# Designing a minibinder for a SpaA-like prealbumin fold domain

The binder covers a surface made of a strand near the target's C-terminus, the long loop leading into it, and a neighbouring patch of strand and loop from earlier in the chain. The target is a SpaA-like prealbumin fold domain-containing protein from Cytophagales, possibly just one domain of it, and the binder has 64 residues. All structures and binding effects described here are computed, not measured.

Target sequence: MSFANFSFTNTDRTDDQIFNTNLKLTVLDEMGNPVEGATIKLYENEEDYNASENHIKEVFKTDKRGRVTIKDLDAEKYFVNVEKGDLNNYMTGNIVGPLENAKLNKANIIIN

Starting binder: MEKEYTIRARFSNGRVRLDISKDGKTIERPEFDELTEDDTFRINLLFIDKFGLKNVSFLFFDEE

Modelled complex:
């Protein structure tokens, strides 16, 4: 938890966000079908993504509609690994961003 | 990757505005009367085919 401000000014938060920056991902196969139970890992840089190290937050899983909402994001750009069985997003896109602050950002991830 | 494309689709009142940027600079702002959720998937596939998606980020926003 980051308590970034103890001044006796008003209780303004010290980060640049008045509202949370959230990301809703929809995982689809090449036919446009949602993929339930796909695993999602977010990385803040390409080096960590390529090494499969230091993903942020937990490992996420998609729901019955192939979706997950990831809340309270601080970085502008993320490298995303998505896998279900033998399907993955290695050749179908792994970059999401730059995100817009204080908004729900939506993106599709296609796996094959 | 040195060259990155970003597509932002803003949906409002049955209209959608795209902002297509390359390396942070807007290059095109096409507008459409209506796109469906299925259209967003098809646009993603088109960009995968055209740009090799590693270089493209496609974001959608519902705006009022």
């Amino acid at each position: 938890m980051s308590f970034a401000n103890f001044s006796f000014t008003n209780t303004d938060r010290t980060d640049d966000q008045i509202f949370n920056t959230n990301l809703k991902l929809t995982v689809l196969d090449e036919m446009g079908n949602p993929v339930e139970g796909a695993t999602i890992k977010l990385y803040e840089n390409e080096e960590d993504y390529n090494a499969s190290e230091n993903h942020i937050k937990e490992v996420f899983k998609t729901d019955k509609r192939g979706r997950v909402t990831i809340k309270d994001l601080d970085a502008e750009k993320y490298f995303v690994n998505v896998e279900k069985g033998d399907l993955n997003n290695y050749m179908t896109g792994n970059i999401v961003g730059p995100l817009e602050n204080a908004k729900l950002n939506k993106a599709n991830i296609i796996i094959n | 990757m040195e060259k990155e494309y970003t597509i932002r689709a803003r949906f409002s009142n049955g209209r959608v505005r795209l902002d297509i940027s390359k390396d942070g600079k807007t290059i095109e702002r096409p507008e459409f009367d209506e796109l469906t959720e299925d259209d967003t998937f098809r646009i993603n596939l088109l960009f995968i085919d055209k740009f090799g998606l590693k270089n493209v980020s496609f974001l959608f926003f519902d705006e009022e």

Each trial makes its changes on the best design so far, called the reference, and is compared with it. Changes always refer to binder residues.

## 1. R10Y and K54L

Together, R10Y and K54L are predicted to improve binding. In the binder's first strand, R10 forms a salt bridge with target E100 but also sits near the like charge of target K103. Tyrosine hydrogen-bonds to E100 and packs against it, so it plausibly keeps a useful contact while removing the repulsion.

In a binder loop, K54 only grazes target Y90, M91, G93 and N94, and leucine makes no steady contact there. Position 10 offers the clearer explanation, though neither change is tested alone. Both are carried into the new reference.

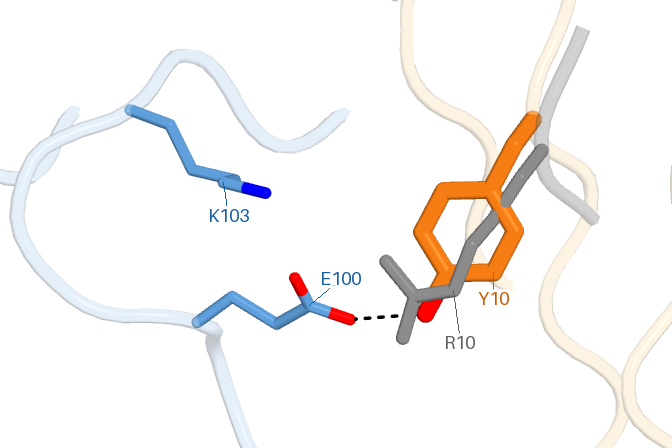
R10Y beside target E100 and K103, with the old side chain in gray, the new one in orange and target residues in blue. Throughout, dashed lines are the polar contacts of just the one model drawn; the text counts only contacts that most of the models share.

## 2. R8E and L53Y

This pair, R8E with L53Y, is predicted to impair binding severely, and no reliable complex emerges. In the reference, R8 in the first strand hydrogen-bonds to the backbone of target P98 and forms a salt bridge with target E100. Glutamate can do neither and would bring a negative charge toward E100. The binder's loop residue L53 rests on target M91 and T92, where a tyrosine ring might fit less well. The reference stands.

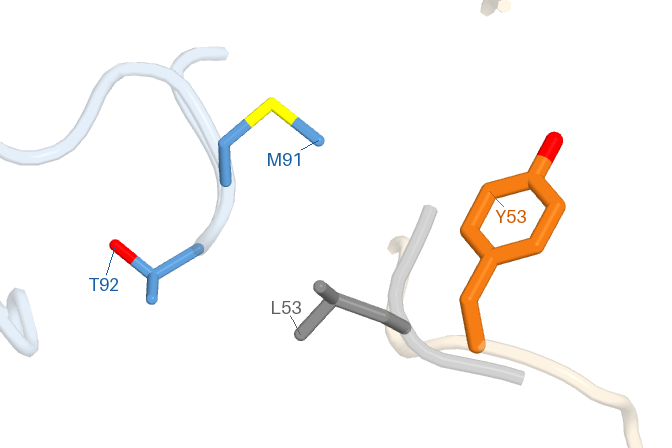
L53Y, overlaid on the reference pose, with target M91 and T92.

## 3. M1R and L53N

With M1R and L53N, the prediction is impaired binding. The binder's first residue has no steady target contact as either methionine or arginine. At position 53, asparagine still packs on target M91 but loses leucine's contact with target T92, while binder S57 picks up packing on target V96. Trading a hydrophobic side chain for a polar one on this loop is the likelier cost, and neither change is kept.

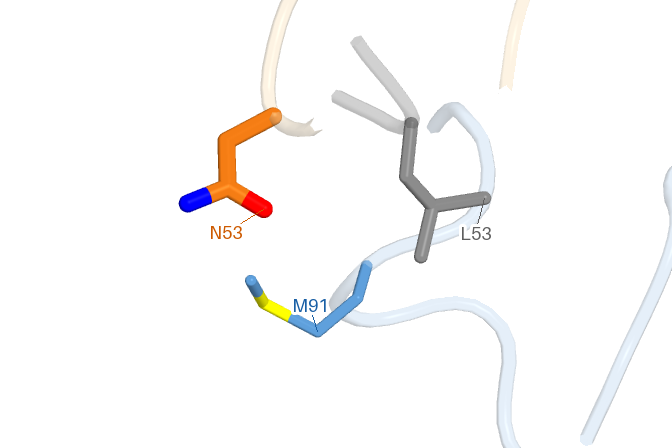
L53N near target M91, with the old binder overlaid on the new pose.

## 4. F58I, L59A and F60K

Combining F58I, L59A and F60K is predicted to impair binding heavily, leaving the binder's position uncertain. All three lie in its fifth strand. F58 only brushes target K106 and A107, but L59 packs on target G97 and L99. F60 lies against target K106, A107 and N108 and shares a backbone hydrogen bond with K106.

Alanine would remove most of the packing at 59, and lysine at 60 would replace a flat ring with a positive charge beside K106. Either could explain the loss, and the set is dropped.

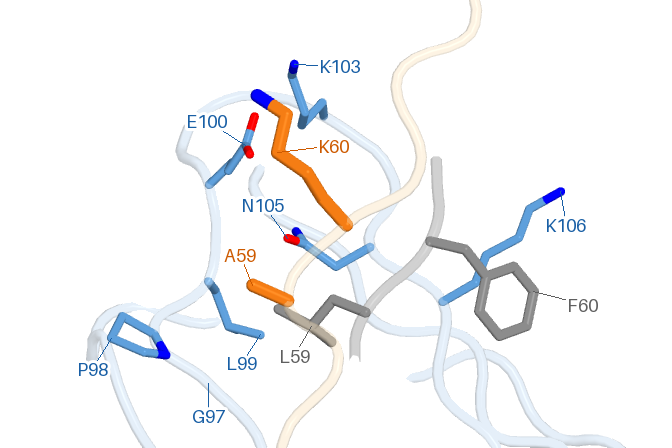
L59A and F60K, overlaid on the reference pose, with target G97, L99 and K106 among the residues drawn.

## 5. R8E and F61Y

R8E paired with F61Y is predicted to impair binding sharply. No dependable pose is found, so the explanation has to come from the reference. The charge reversal at 8 again gives up the bonds to target P98 and E100. F61, in the fifth strand, packs against target E100, K103 and N105. Tyrosine only adds a hydroxyl to that ring, but its effect cannot be separated from that of R8E. The reference is unchanged.

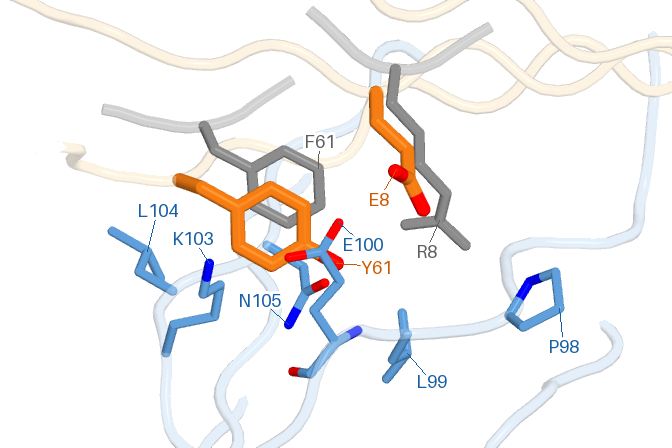
F61Y and R8E, overlaid on the reference pose, near target P98, E100, K103 and N105.

## 6. R8M and S57Y

For R8M and S57Y, binding is predicted to be greatly impaired, with no trustworthy placement on the target. Methionine keeps much of arginine's length but lacks the charged, hydrogen-bonding tip that engages target P98 and E100. S57, in the fifth strand, hydrogen-bonds to the backbone of target G97. A short side chain suits such a close approach, whereas tyrosine would hold its hydroxyl much farther out. Both changes are discarded.

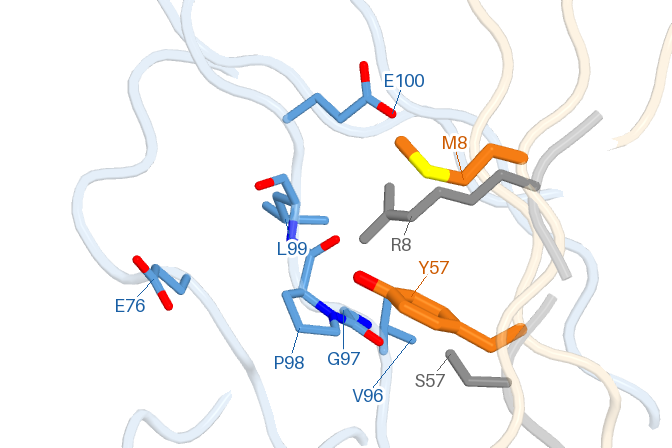
S57Y and R8M, overlaid on the reference pose, along target V96 to E100.

## 7. L45Q, S57H and F60L

The changes L45Q, S57H and F60L are predicted to impair binding badly, and the complex is no longer well defined. L45, on the binder's helix, packs against target I110, a hydrophobic contact that glutamine would probably serve less well. Histidine at 57 may be too bulky to reproduce serine's bond to target G97. Leucine at 60 stays hydrophobic but lacks the flat face that lies along target K106 to N108. With three contact sites altered, no single one can be blamed, and the reference stays.

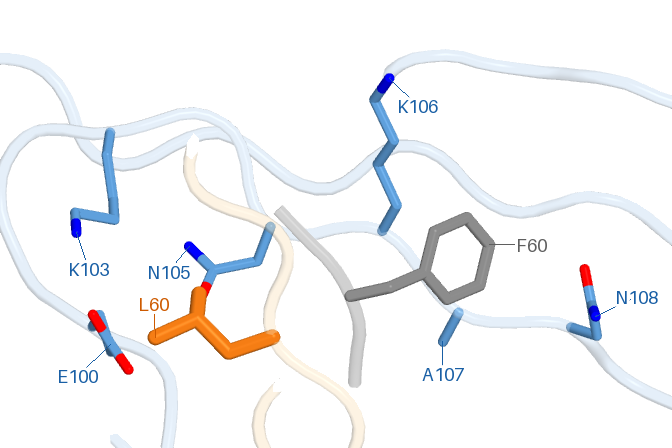
F60L, overlaid on the reference pose, with target K106, A107, N108 and nearby residues.

## 8. F41H and F61L

A large impairment of binding is predicted for F41H with F61L, which yields no credible pose. In the reference, F41 reaches from the helix into a largely hydrophobic patch formed by target L28, M31, G32 and I110. Histidine is smaller and more polar, so burying it there is probably costly. Leucine at 61 would also offer less surface to target E100, K103 and N105. Neither change goes forward.

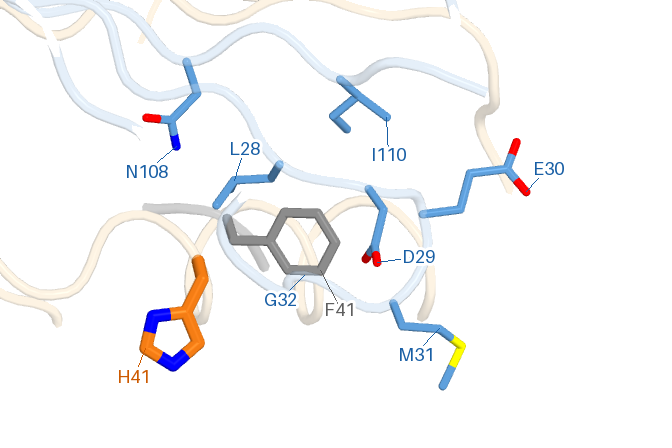
F41H with target L28, M31, G32, I110 and their neighbours.

## 9. R8N, Y10K and F60D

R8N, Y10K and F60D together are predicted to impair binding drastically, and the binder cannot be placed reliably. Asparagine at 8 is neutral and probably too short to reach both target P98 and E100. Lysine at 10 gives up the ring that packs on E100 and could restore the repulsion with target K103. Aspartate at 60 might attract target K106, but it removes the broad packing surface there. The variant is set aside.

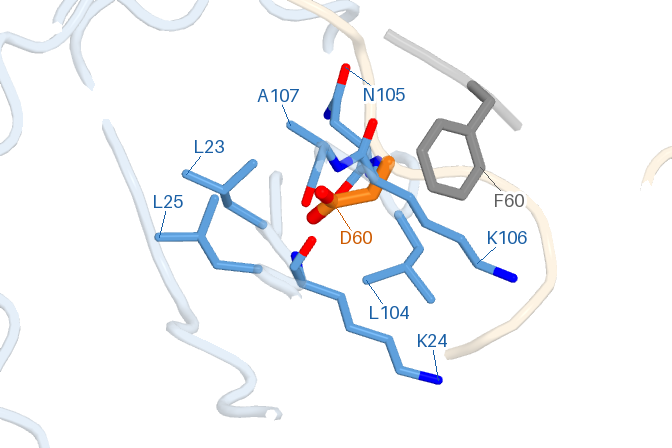
F60D, overlaid on the reference pose, with target L23 to L25 and L104 to A107.

## 10. M1Q and R8E

Making M1Q and R8E is predicted to impair binding severely, again without a well-defined complex. Because binder M1 has no steady target contact, this comes close to a test of R8E alone. It suggests that the salt bridge to target E100 and the hydrogen bond to the P98 backbone matter, that an acid is unwelcome here, or both. The reference keeps M1 and R8.

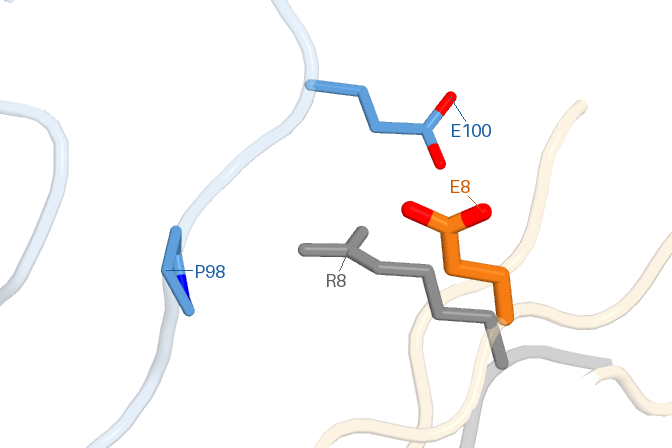
R8E, overlaid on the reference pose, with target P98 and E100.

## 11. M1E, L59Y and F60W

Binding is predicted to be strongly impaired by M1E, L59Y and F60W, and no convincing pose results. Position 1 lies outside the reference's steady contacts, which points to the fifth strand. L59 fits against target G97 and L99, and F60 against target K106 to N108. Enlarging both may crowd the interface and disturb the backbone hydrogen bond to K106, so extra aromatic surface need not help. None of the three is retained.

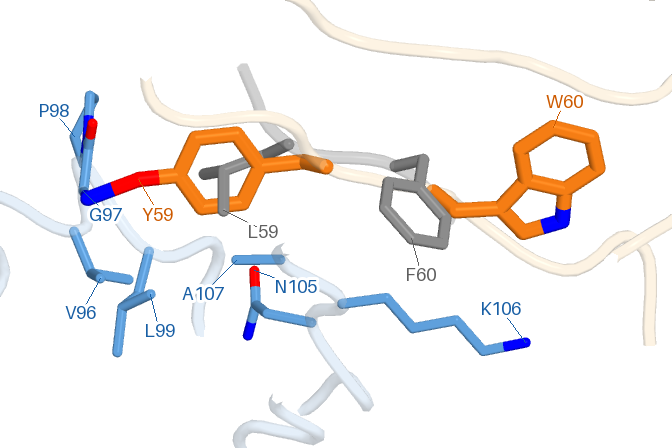
L59Y and F60W with target V96 to L99 and N105 to A107.

## 12. Y10M, L53Q and F61N

The combination of Y10M, L53Q and F61N is predicted to impair binding by a wide margin. Here the binder can still be placed, so the losses can be traced. M10 and N61 make no steady contact, leaving target E100, K103 and N105 without the rings that packed on them. Q53 retains target M91 but not T92.

Elsewhere, binder S57 loses its hydrogen bond to target G97 and binder F60 no longer packs on target N108, although binder I48 gains contact with T92. The fifth strand seems to loosen beyond the changed site. The reference holds.

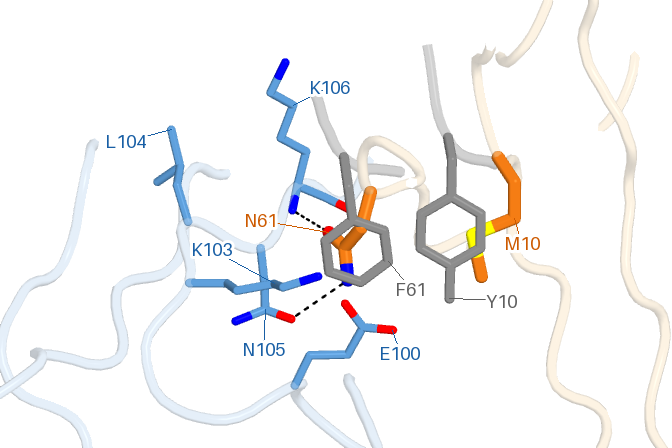
F61N and Y10M with target E100 and K103 to K106.

## 13. K3R, L45F and F60H

K3R, L45F and F60H are predicted to impair binding greatly, with the pose left unresolved. K3, in the binder's N-terminal loop, packs on target I95, and arginine is a fairly conservative replacement. Phenylalanine at 45 may be too large for leucine's place against target I110. Histidine at 60 keeps a ring, but a smaller, more polar one that may cover target K106 to N108 less well. All three are left behind.

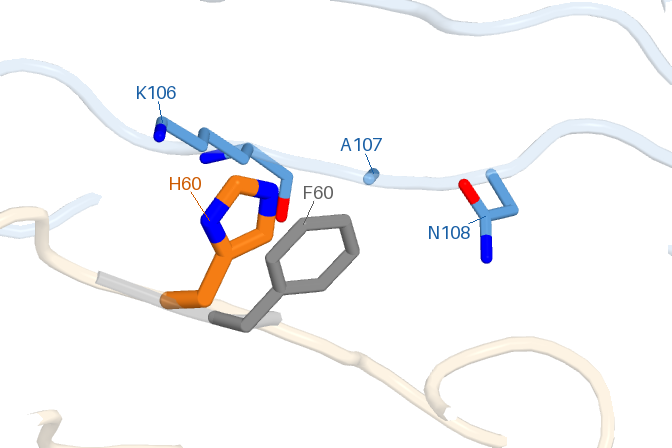
F60H, overlaid on the reference pose, with target K106, A107 and N108.

## 14. N44E and F60V

For N44E with F60V, the prediction is heavily impaired binding and no reliable complex. N44, on the helix, makes only glancing contact with target N108 and I110, and glutamate would put a charge at the edge of that hydrophobic patch. Valine suits a strand but is probably too short to cover target K106, A107 and N108 as F60 does. Either change may contribute, and the reference remains.

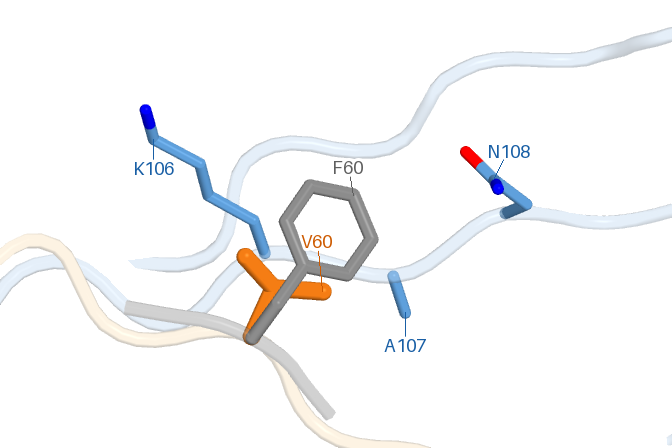
F60V, overlaid on the reference pose, beside target K106, A107 and N108.

## 15. F60Q and F61Q

The double change F60Q and F61Q is predicted to impair binding sharply, leaving no dependable pose. In the reference, these adjacent rings cover target E100, K103 and N105 to N108. Although that surface is mostly polar, its backbone and the carbon stems of its side chains offer room for packing. Flexible glutamines probably cannot replace rigid rings there, so the pair is not adopted.

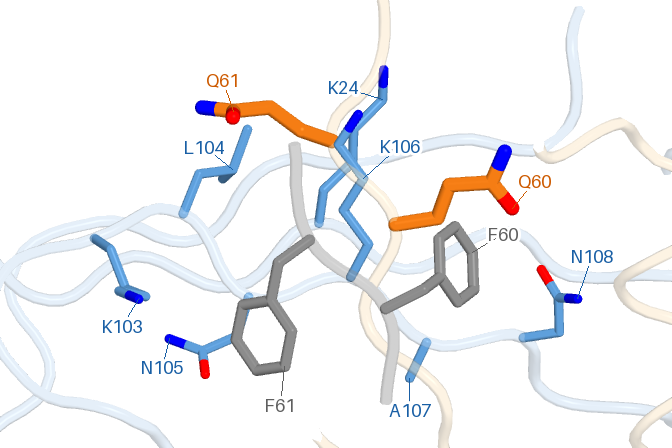
F60Q and F61Q, overlaid on the reference pose, with target K24 and K103 to N108.

## 16. N44Q, I48Q and F60Y

N44Q, I48Q and F60Y are predicted to improve binding. On the helix, the longer Q44 turns a glancing contact into hydrogen bonding with both the backbone and side chain of target N108. Q48 hydrogen-bonds to the backbone of target T92, where isoleucine had no steady contact. Y60 preserves phenylalanine's packing and backbone bond to target K106 while adding a hydrogen bond to N108. Packing on target M91 also passes from binder L53 to L54.

The likely lesson is to add polar contacts while keeping the existing packing, though the credit cannot be divided among the three changes. This variant becomes the reference.

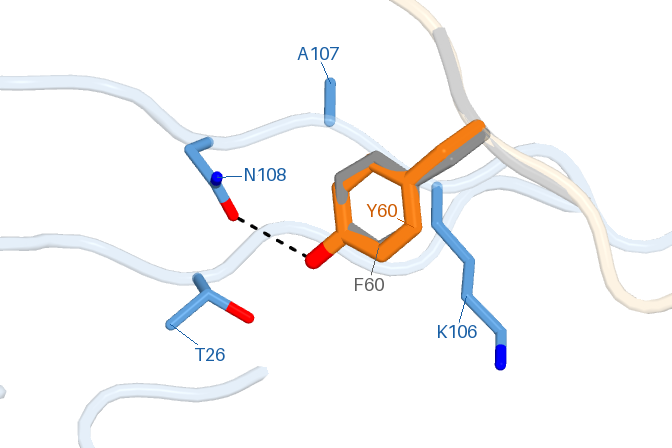
F60Y with target T26, K106, A107 and N108.

## 17. T6V, F41L and E64N

With T6V, F41L and E64N, predicted binding is essentially unchanged. In the first strand, T6 only skims target G97 and P98, whereas valine packs on P98. L41 keeps target L28 and I110 but loses M31 and G32. The binder's last residue makes no steady contact in either form.

Binder K3 gains packing on target I95, while binder L45, L54 and D62 lose their respective contacts with target I110, M91 and K106. Gains and losses may simply cancel, and the reference is kept.

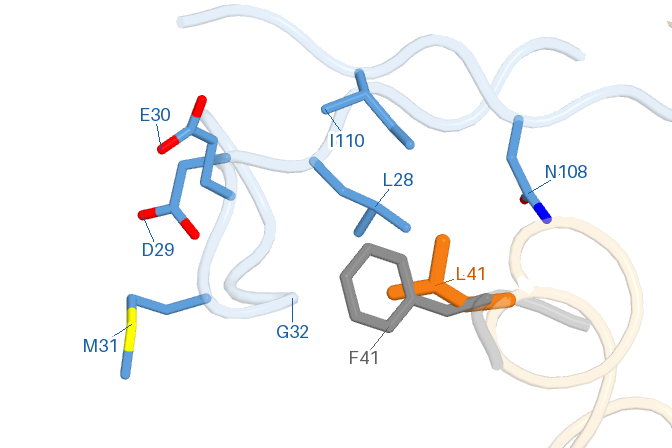
F41L with target L28 to G32, N108 and I110.

## 18. E2R and T6V

Predicted binding improves with E2R and T6V. Valine again packs on target P98, and swapping threonine's hydroxyl for a methyl group suits the nonpolar proline ring. Position 2, in the N-terminal loop, has no steady contact before or after, though its charge reversal could act at a distance. V6 is the more direct explanation, but it is not isolated. Both changes are kept.

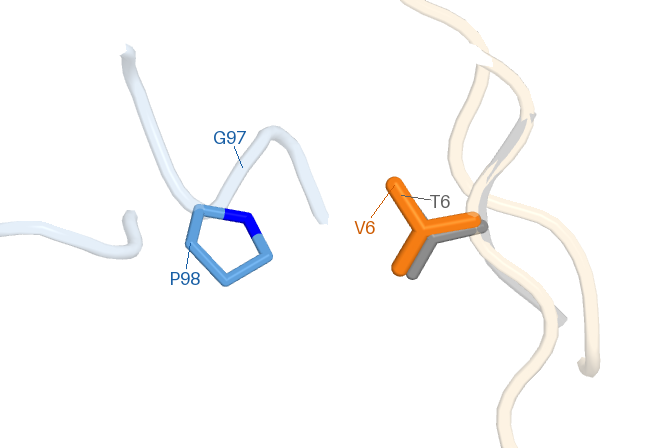
T6V with target G97 and P98.

## What the predictions favor

The best design overall comes from trial 18 and carries E2R, T6V, R10Y, N44Q, I48Q, K54L and F60Y. It is predicted to bind far better than the starting binder, with a confidently modelled interface.

Final binder: MRKEYVIRAYFSNGRVRLDISKDGKTIERPEFDELTEDDTFRIQLLFQDKFGLLNVSFLYFDEE

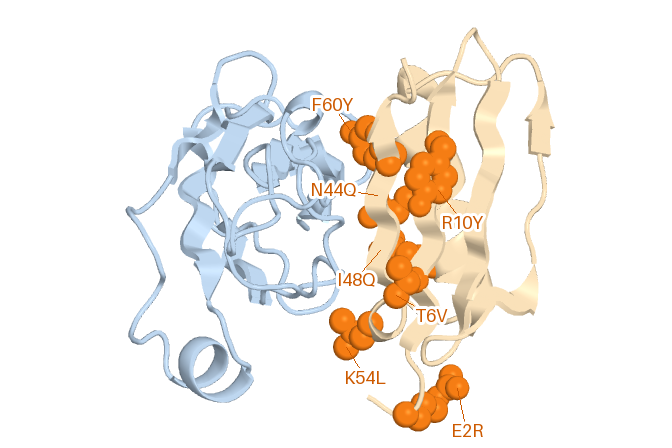
The whole final complex, with the target in pale blue, the binder in pale orange and side chains that differ from the start as orange spheres.

Along the fifth strand, the predictions favor a small S57 for the backbone of target G97, L59 against target G97 and L99, and aromatic rings at 60 and 61. Tyrosine at 60 both packs on target K106 to N108 and hydrogen-bonds to N108, while binder D62 pairs with K106.

In the first strand, they favor valine at 6 against target P98, arginine at 8 for P98 and E100, and a neutral tyrosine at 10 near E100 and K103. Binder E4 adds a salt bridge to target K77.

On the helix, hydrophobic F41 and L45 cover the patch around target L28 and I110, and leucine at 41 appears tolerable. Polar T40 and Q44 engage target N108, and E37 pairs with target K106. Binder L54 packs on target M91 in the final model, where Q48's bond to T92 is no longer evident.

The predictions argue against replacing R8, especially with an acid, and against anything but phenylalanine or tyrosine among the residues tried at 60. They also disfavor variants with bulky residues at 57, resized side chains at 59, no ring at 61, or polar residues at 41, 45 and 53. These warnings all come from combined changes, so they are firmest where the pattern repeats, at 8 and 60.